Design review of a minibinder against a Streptococcus pneumoniae relative's membrane associated protein

The starting design was a 64-residue minibinder, two helices followed by two strands, set against a membrane associated protein from Streptococcus pseudopneumoniae. All structures and outcomes here were computed from predictions of the interface, not measured.

Target sequence, possibly a single domain: MYKPPVFTGGYDLTDLHHLFGLHKITRDYASQTIPAIQAGVFILEEYKNNPMYNDIIERISLYSFIGDIFYSKITSCCILAKDLSKNTMKLDVIFFEDRNKRSAILGLRRDKSGVFKPVTLHFTSAKKYAKVRKTDVKEIKWL

Starting binder sequence: MEERFEELFEELRKIEGEKKPSPELAQKALEILFKAFSESEDGEAIVRVTLEDGTTLKIRISAR

Folding the sequences together gives this model.
């Protein structure tokens, strides 16, 4: 009986692995890390001495912000790349929410087909985008 | 599609509550997310965002 060697779920999950930056705390490839997460044997606390550990914890915990934006629709504007004077992360669209001294950030990048995909979730200083021109969002519709 | 993400976000909210992020909560969220997206096989979560000048953005939310 032929047993397929391809773990299709793992490839489908590489964008999520990248979004959280898991490659920054482990030497393993996504193809090894994803099955370990699914099997319950990938333990974040084992990386507590890694300098990126706290950043990764925050990124994972910030995933609900995607729901806040697109499901709960708590944001009324976004930032477009054309309005940034400095764009070292090469983000095409930024959604944000000010949370005291920090802002929750969802950064999107446009692919070759014209579709935007989340590529980063993180906190930054609330001052970083404070004076950047904002573009109003009129409607959010799930297709 | 929206209903599927609503269930996911509700589950995540149960573990986040009002507490600050912790390694334990992040571990649970990580496992919930990778399970949810590994079980989802039909369809992309596509959102259309319309900007003030009428321009539209097509955004893919899925883990794909």
């Amino acid at each position: 009986m032929y047993k397929p060697p391809v773990f299709t779920g793992g490839y489908d999950l590489t964008d999520l692995h990248h979004l959280f930056g898991l490659h920054k705390i482990t030497r393993d490839y996504a193809s090894q890390t994803i099955p370990a997460i699914q099997a319950g044997v990938f333990i974040l606390e084992e990386y507590k001495n890694n300098p990126m550990y706290n950043d990764i914890i925050e990124r994972i915990s910030l995933y609900s912000f995607i729901g806040d934006i697109f499901y709960s629709k708590i944001t009324s504007c976004c930032i477009l790349a054309k309005d940034l004077s400095k764009n070292t992360m090469k983000l095409d669209v930024i959604f944000f929410e000010d949370r005291n001294k920090r802002s929750a950030i969802l950064g999107l990048r446009r692919d070759k087909s014209g579709v935007f995909k989340p590529v980063t979730l993180h906190f930054t200083s609330a001052k970083k985008y404070a004076k950047v021109r904002k573009t109003d969002v009129k409607e959010i519709k799930w297709l | 599609m929206e209903e599927r993400f609503e269930e996911l976000f509700e589950e995540l909210r149960k573990i986040e509550g009002e507490k600050k992020p912790s390694p334990e909560l992040a571990q649970k969220a990580l496992e919930i997310l990778f399970k949810a997206f590994s079980e989802s096989e039909d369809g992309e979560a596509i959102v259309r965002v319309t900007l003030e000048d009428g321009t539209t953005l097509k955004i893919r939310i899925s883990a794909r």

The binder's first helix lay along target Y63, I66, G67 and Y71, while its second covered a hydrophobic surface around target L16, F20, I37 and I60. Its first strand paired with the target's backbone between K138 and L143, and its second with the backbone of target F116.

Round 1. The thing to know about L30R is that it weakened the predicted interaction with the target. Binder L30 had nestled among target F20, I37, F42, L44 and I60, whereas arginine found no stable partner, probably because this greasy pocket could not accommodate a charge. The binder shifted, losing contacts with target Y53 and S61, and the starting design remained the running best.

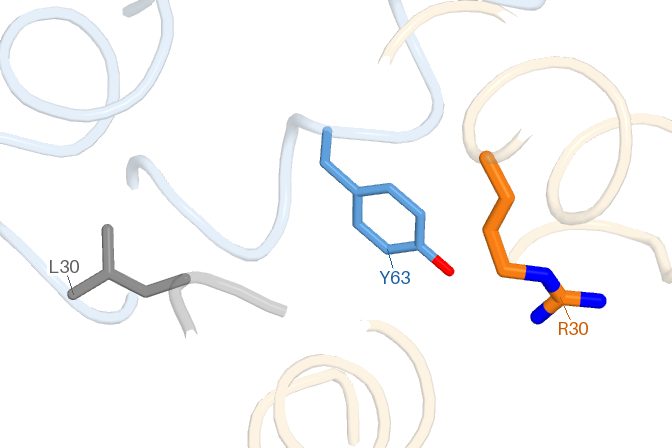
L30R near target Y63, with the old binder laid onto the new pose, the old side chain gray, the new one orange and the target blue. The close-ups each come from a single predicted structure, whose polar contacts are dashed; the description keeps to bonds found in a majority of the models.

Round 2. A note on V47F/R64I: predicted affinity stayed about as it was. Phenylalanine at binder position 47 met target F70 and W142, as valine had. Binder residue 64 only traded faint contacts with target D12, D15 and K117 for others with T14, I34 and Q38. Neither substitution was kept.

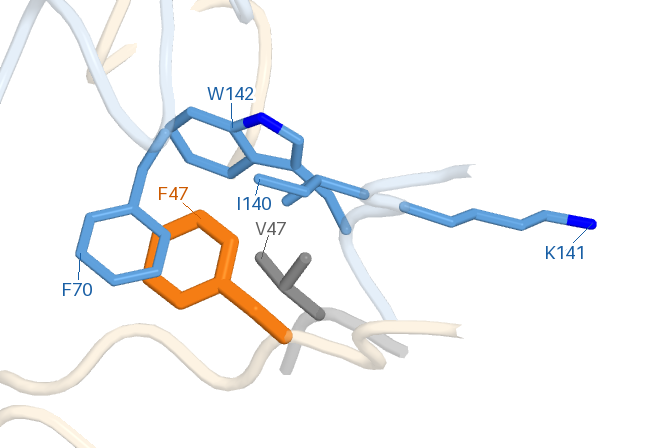
V47F with target F70, I140, K141 and W142.

Round 3. S62G in the binder gave a design predicted to bind better than the running best. Serine had made no lasting contact, and glycine only grazed target Y11. Nearby, binder R60 gave up its salt bridge with target D111 and settled against target G10 and Y11. A more flexible loop may have allowed this, though the contacts did not show that glycine was required. S62G was carried forward.

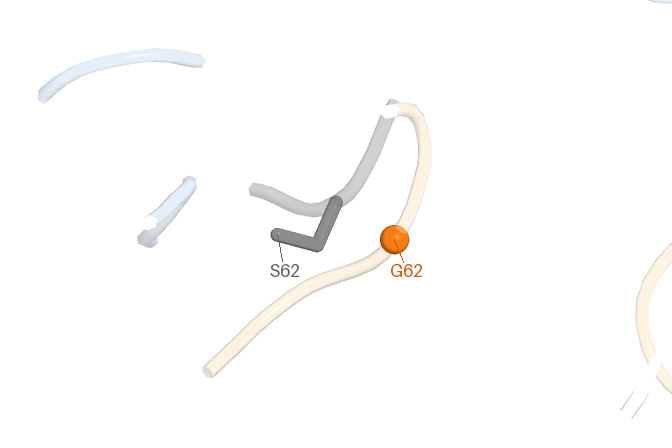
S62G, with no target residue close enough to be drawn.

Round 4. When introduced into this binder, E6K had no clear effect on modelled binding. Lysine, like glutamate, lay against target Y71 and hydrogen-bonded to it, plausibly because a tyrosine hydroxyl can both donate and accept. The substitution was dropped.

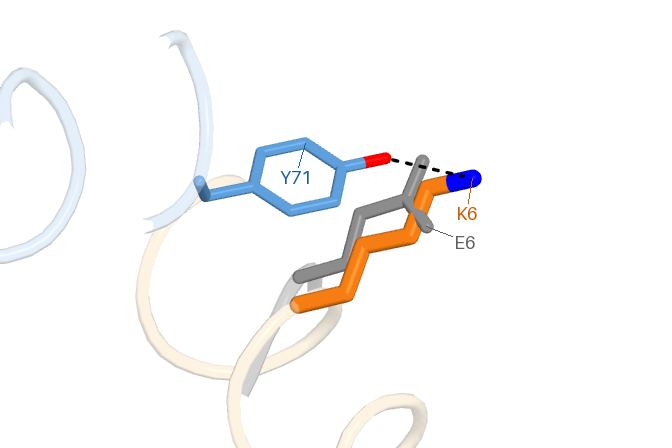
E6K beside target Y71.

Round 5. For the E2K/R48K variant, predicted binding persisted essentially unchanged. Binder residue 2 still rested on target Y71 and W142. Binder K48 kept the backbone hydrogen bond to target K141 and the contact with L143, while avoiding arginine's close approach to the positive charge of K141. That relief brought no evident gain, and the pair was not retained.

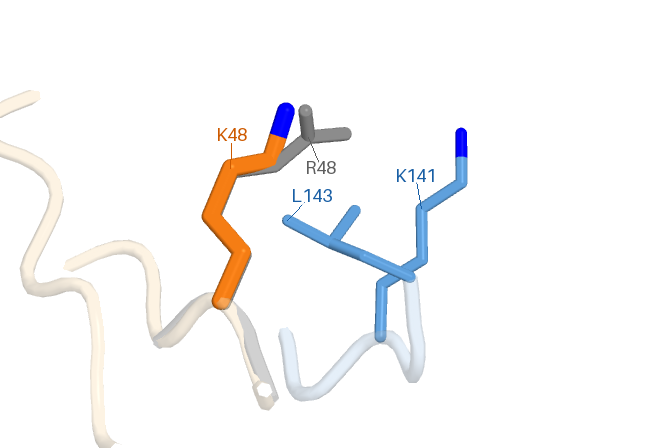
R48K with target K141 and L143.

Round 6. With E2K/G54D, the modelled association with the target seemed to hold. Binder K2 again met target Y71 and W142, and binder D54 formed a salt bridge with target K138 where glycine had had no regular partner. Such bridges often do little more than repay the cost of displacing water, which may have applied here. The running best stood.

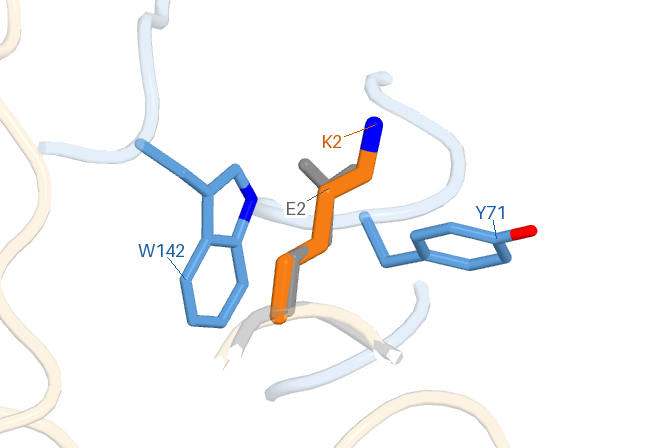
E2K beside target Y71 and W142.

Round 7. The thing to know about L33I/A63G is that it strengthened the predicted interaction. Binder I33 kept leucine's contacts with target F20 and Y63 and also reached L16. Binder G63 formed a backbone hydrogen bond with target Y11, which alanine had only brushed. Better hydrophobic fit, a freer backbone or both could have been responsible, since neither substitution was tried alone. Both entered the running best.

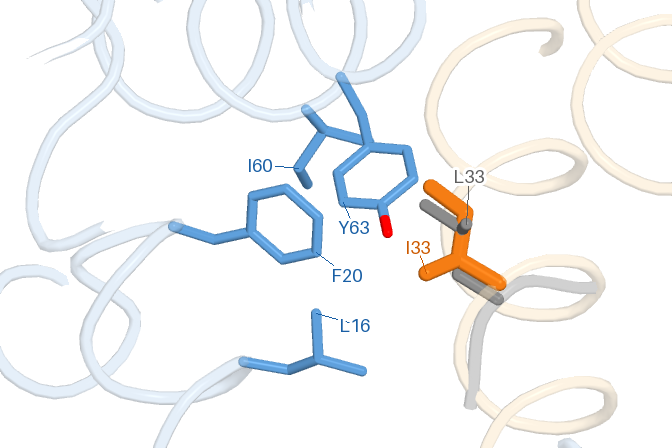
L33I among target L16, F20, I60 and Y63.

Round 8. A note on I46V: it left computed affinity about the same. Valine touched target L143 and preserved the backbone hydrogen bond to it. Both side chains are branched near the backbone and suit a strand, so the pairing probably had little reason to change. The binder kept I46.

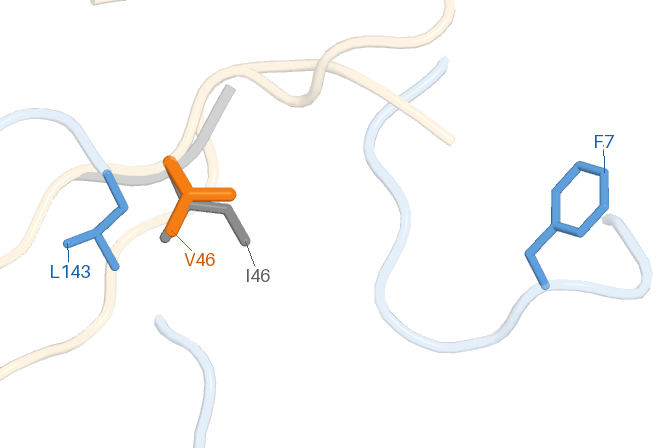
I46V with target F7 and L143.

Round 9. F5Y/L30F in the binder made for a poorer predicted binder than the running best. Binder Y5 sat more firmly on target W142, and binder F30 added target L22 to leucine's pocket contacts. However, binder P23 lost target Y53 and binder A26 lost target I60. The larger ring may have displaced the start of the second helix, although F5Y could not be excluded as a cause. The pair was discarded.

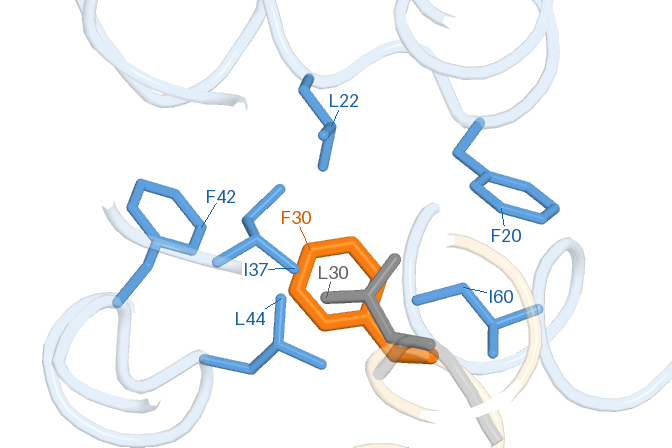
L30F among target F20, L22, I37, F42, L44 and I60.

Round 10. When introduced together, E31R/K58R had no appreciable effect on predicted binding. Binder residue 31 skimmed target I37 and G40 with either charge. Binder residue 58 held target F116 through a backbone hydrogen bond, which arginine supplied as lysine had. Neither was carried forward.

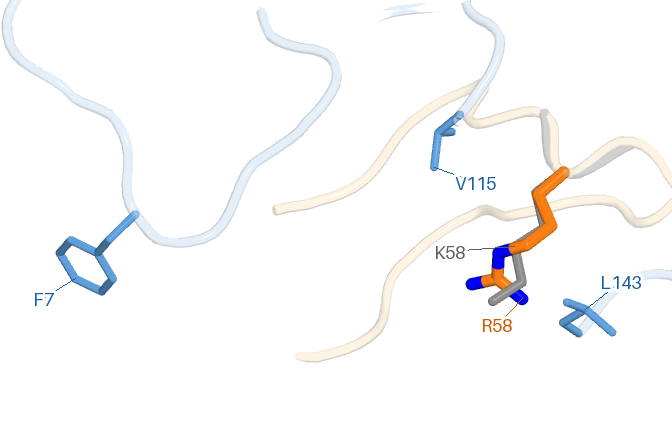
K58R with target F7, V115 and L143.

Round 11. For the E2S/F37H variant, binding was predicted to improve. Binder H37 kept phenylalanine's contacts with target Y11, L16 and Y63 and added a hydrogen bond to Y63. Binder S2 largely withdrew from target W142, while binder M1 and F9 came into contact with it. A ring able to both pack and hydrogen-bond was a plausible source of the gain, but so was the rearrangement around W142. This variant became the running best.

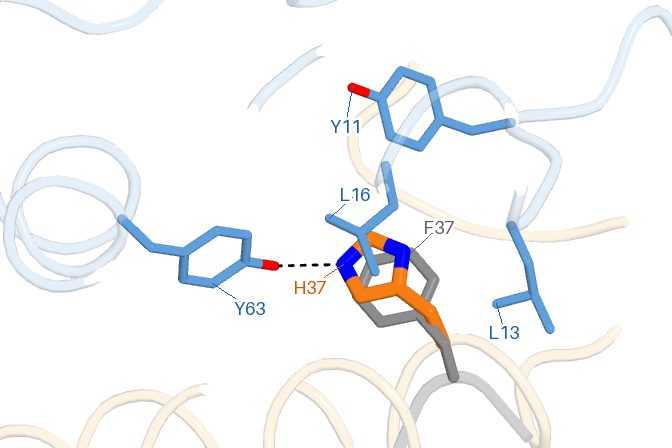
F37H among target Y11, L13, L16 and Y63.

Round 12. With G62S, the computed association seemed to hold. Restoring serine removed a glancing contact with target Y11 without undoing the gain of round 3. Glycine at binder position 63 may by then have supplied enough flexibility, but the contacts did not settle this. The binder kept G62.

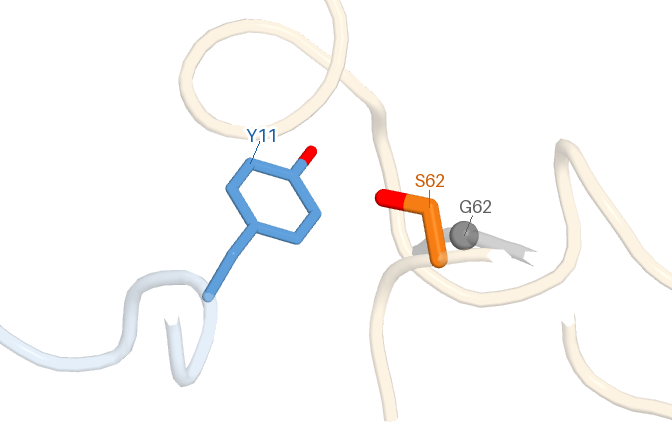
G62S near target Y11.

Round 13. The thing to know about T50A/L57F is that it left the predicted interaction much as it was. Binder A50 maintained the backbone hydrogen bonds with target K138 and E139, suggesting that the threonine side chain was dispensable. Binder F57 covered target V93 and F116, as leucine had. Both were set aside.

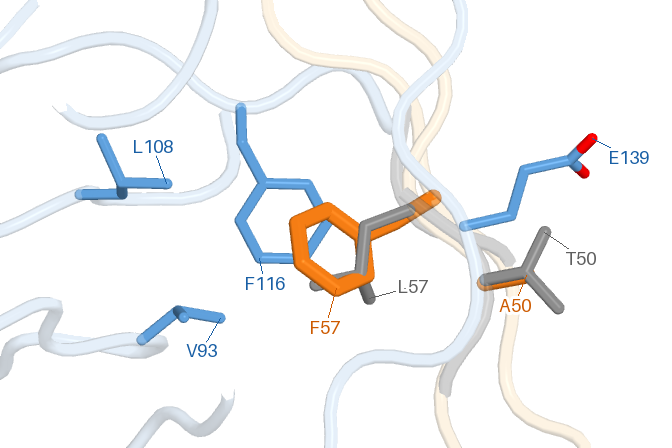
T50A/L57F with target V93, L108, F116 and E139.

Round 14. A note on E31D: expected affinity was essentially unchanged. The shorter acid kept only a faint contact with target I37, consistent with a peripheral position. Binder F34 lost touch with target H17 and I34 at no apparent cost. The substitution was not adopted.

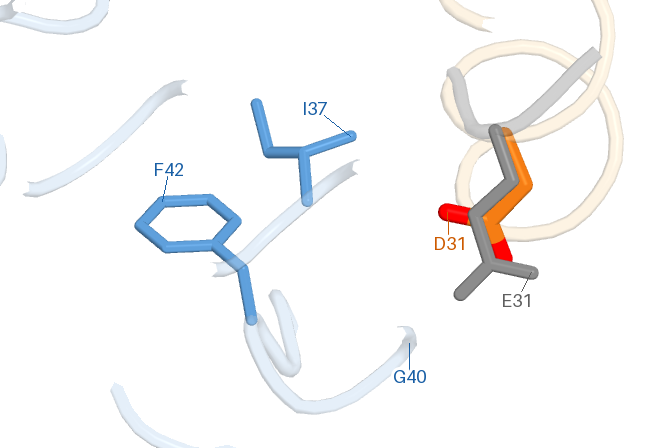
E31D near target I37, G40 and F42.

Round 15. I46L/L51V in the binder was predicted to be on par with the running best. Binder L46 preserved both the pairing and the packing with target L143. The smaller V51 kept target T135 but no longer reached L80, while binder V49 picked up target I140, perhaps in compensation. The running best stayed.

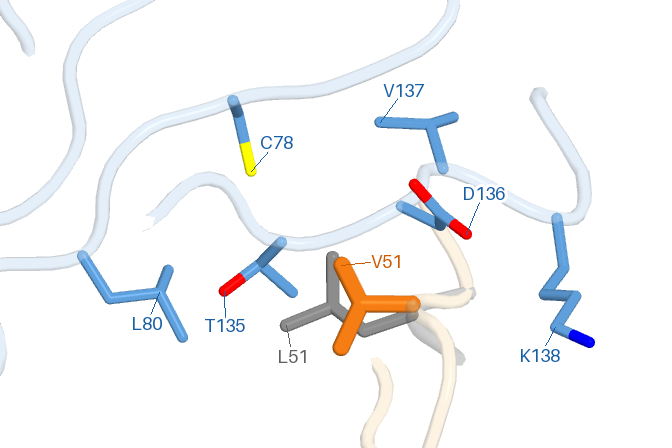
L51V with target C78, L80 and T135 through K138.

Round 16. When introduced into this binder, P21V made no clear difference to modelled binding. This loop residue exchanged target S61 for I57, and binder E52 gained a salt bridge with target R133. The contacts did not explain the lack of benefit, and proline was retained.

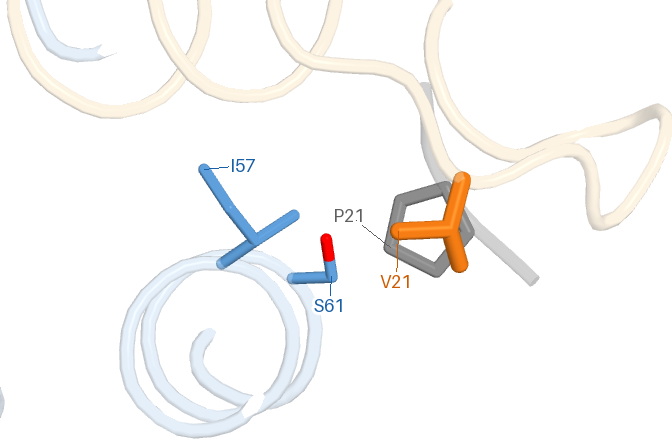
P21V beside target I57 and S61.

Round 17. For the I61L variant, predicted binding stayed about level. Leucine kept isoleucine's contacts with target I66 and F70 and extended to P118 and W142. Either side chain probably covered this hydrophobic patch adequately, and the substitution was not kept.

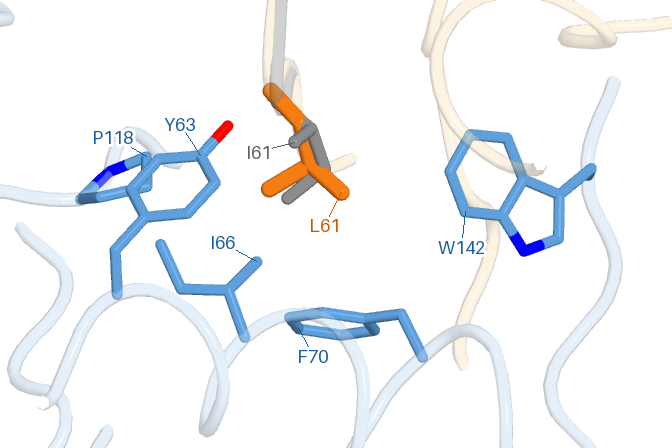
I61L among target Y63, I66, F70, P118 and W142.

The best design overall came from round 11 and carried E2S/L33I/F37H/S62G/A63G. It was predicted to be a far better binder than the start, with a confidently modelled interface.

Final binder sequence: MSERFEELFEELRKIEGEKKPSPELAQKALEIIFKAHSESEDGEAIVRVTLEDGTTLKIRIGGR

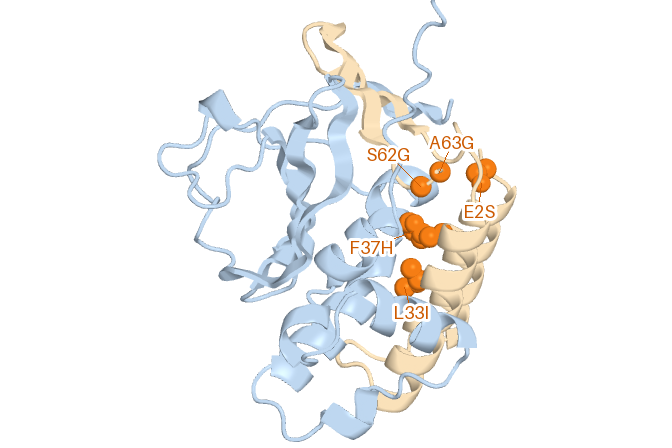
The final complex, with the target pale blue, the binder pale orange and the side chains that differ from the start as orange spheres.

The predictions favored a hydrophobic helical face, with binder L30 in the pocket lined by target F20, I37, F42, L44 and I60. Isoleucine at binder position 33 and a hydrogen-bonding ring at 37 appeared to suit the surface around target L16 and Y63, though each arrived with another substitution. The binder's aromatic F9 and F34 made broad contacts but were never varied.

Along the strands, the models preserved backbone pairing through binder positions 46, 48, 50 and 58, and tolerated the side chains tried there. Hydrophobic residues at binder positions 47, 57 and 61 covered target F70 or F116, with no gain from the alternatives. Near the binder's end, the predictions favored a glycine-containing loop that brought the backbone of residue 63 to target Y11.

Surface charge swaps and added salt bridges brought no predicted advantage. The things to avoid were a charged side chain like arginine at binder position 30 and, less certainly, a bulky aromatic one in the same pocket.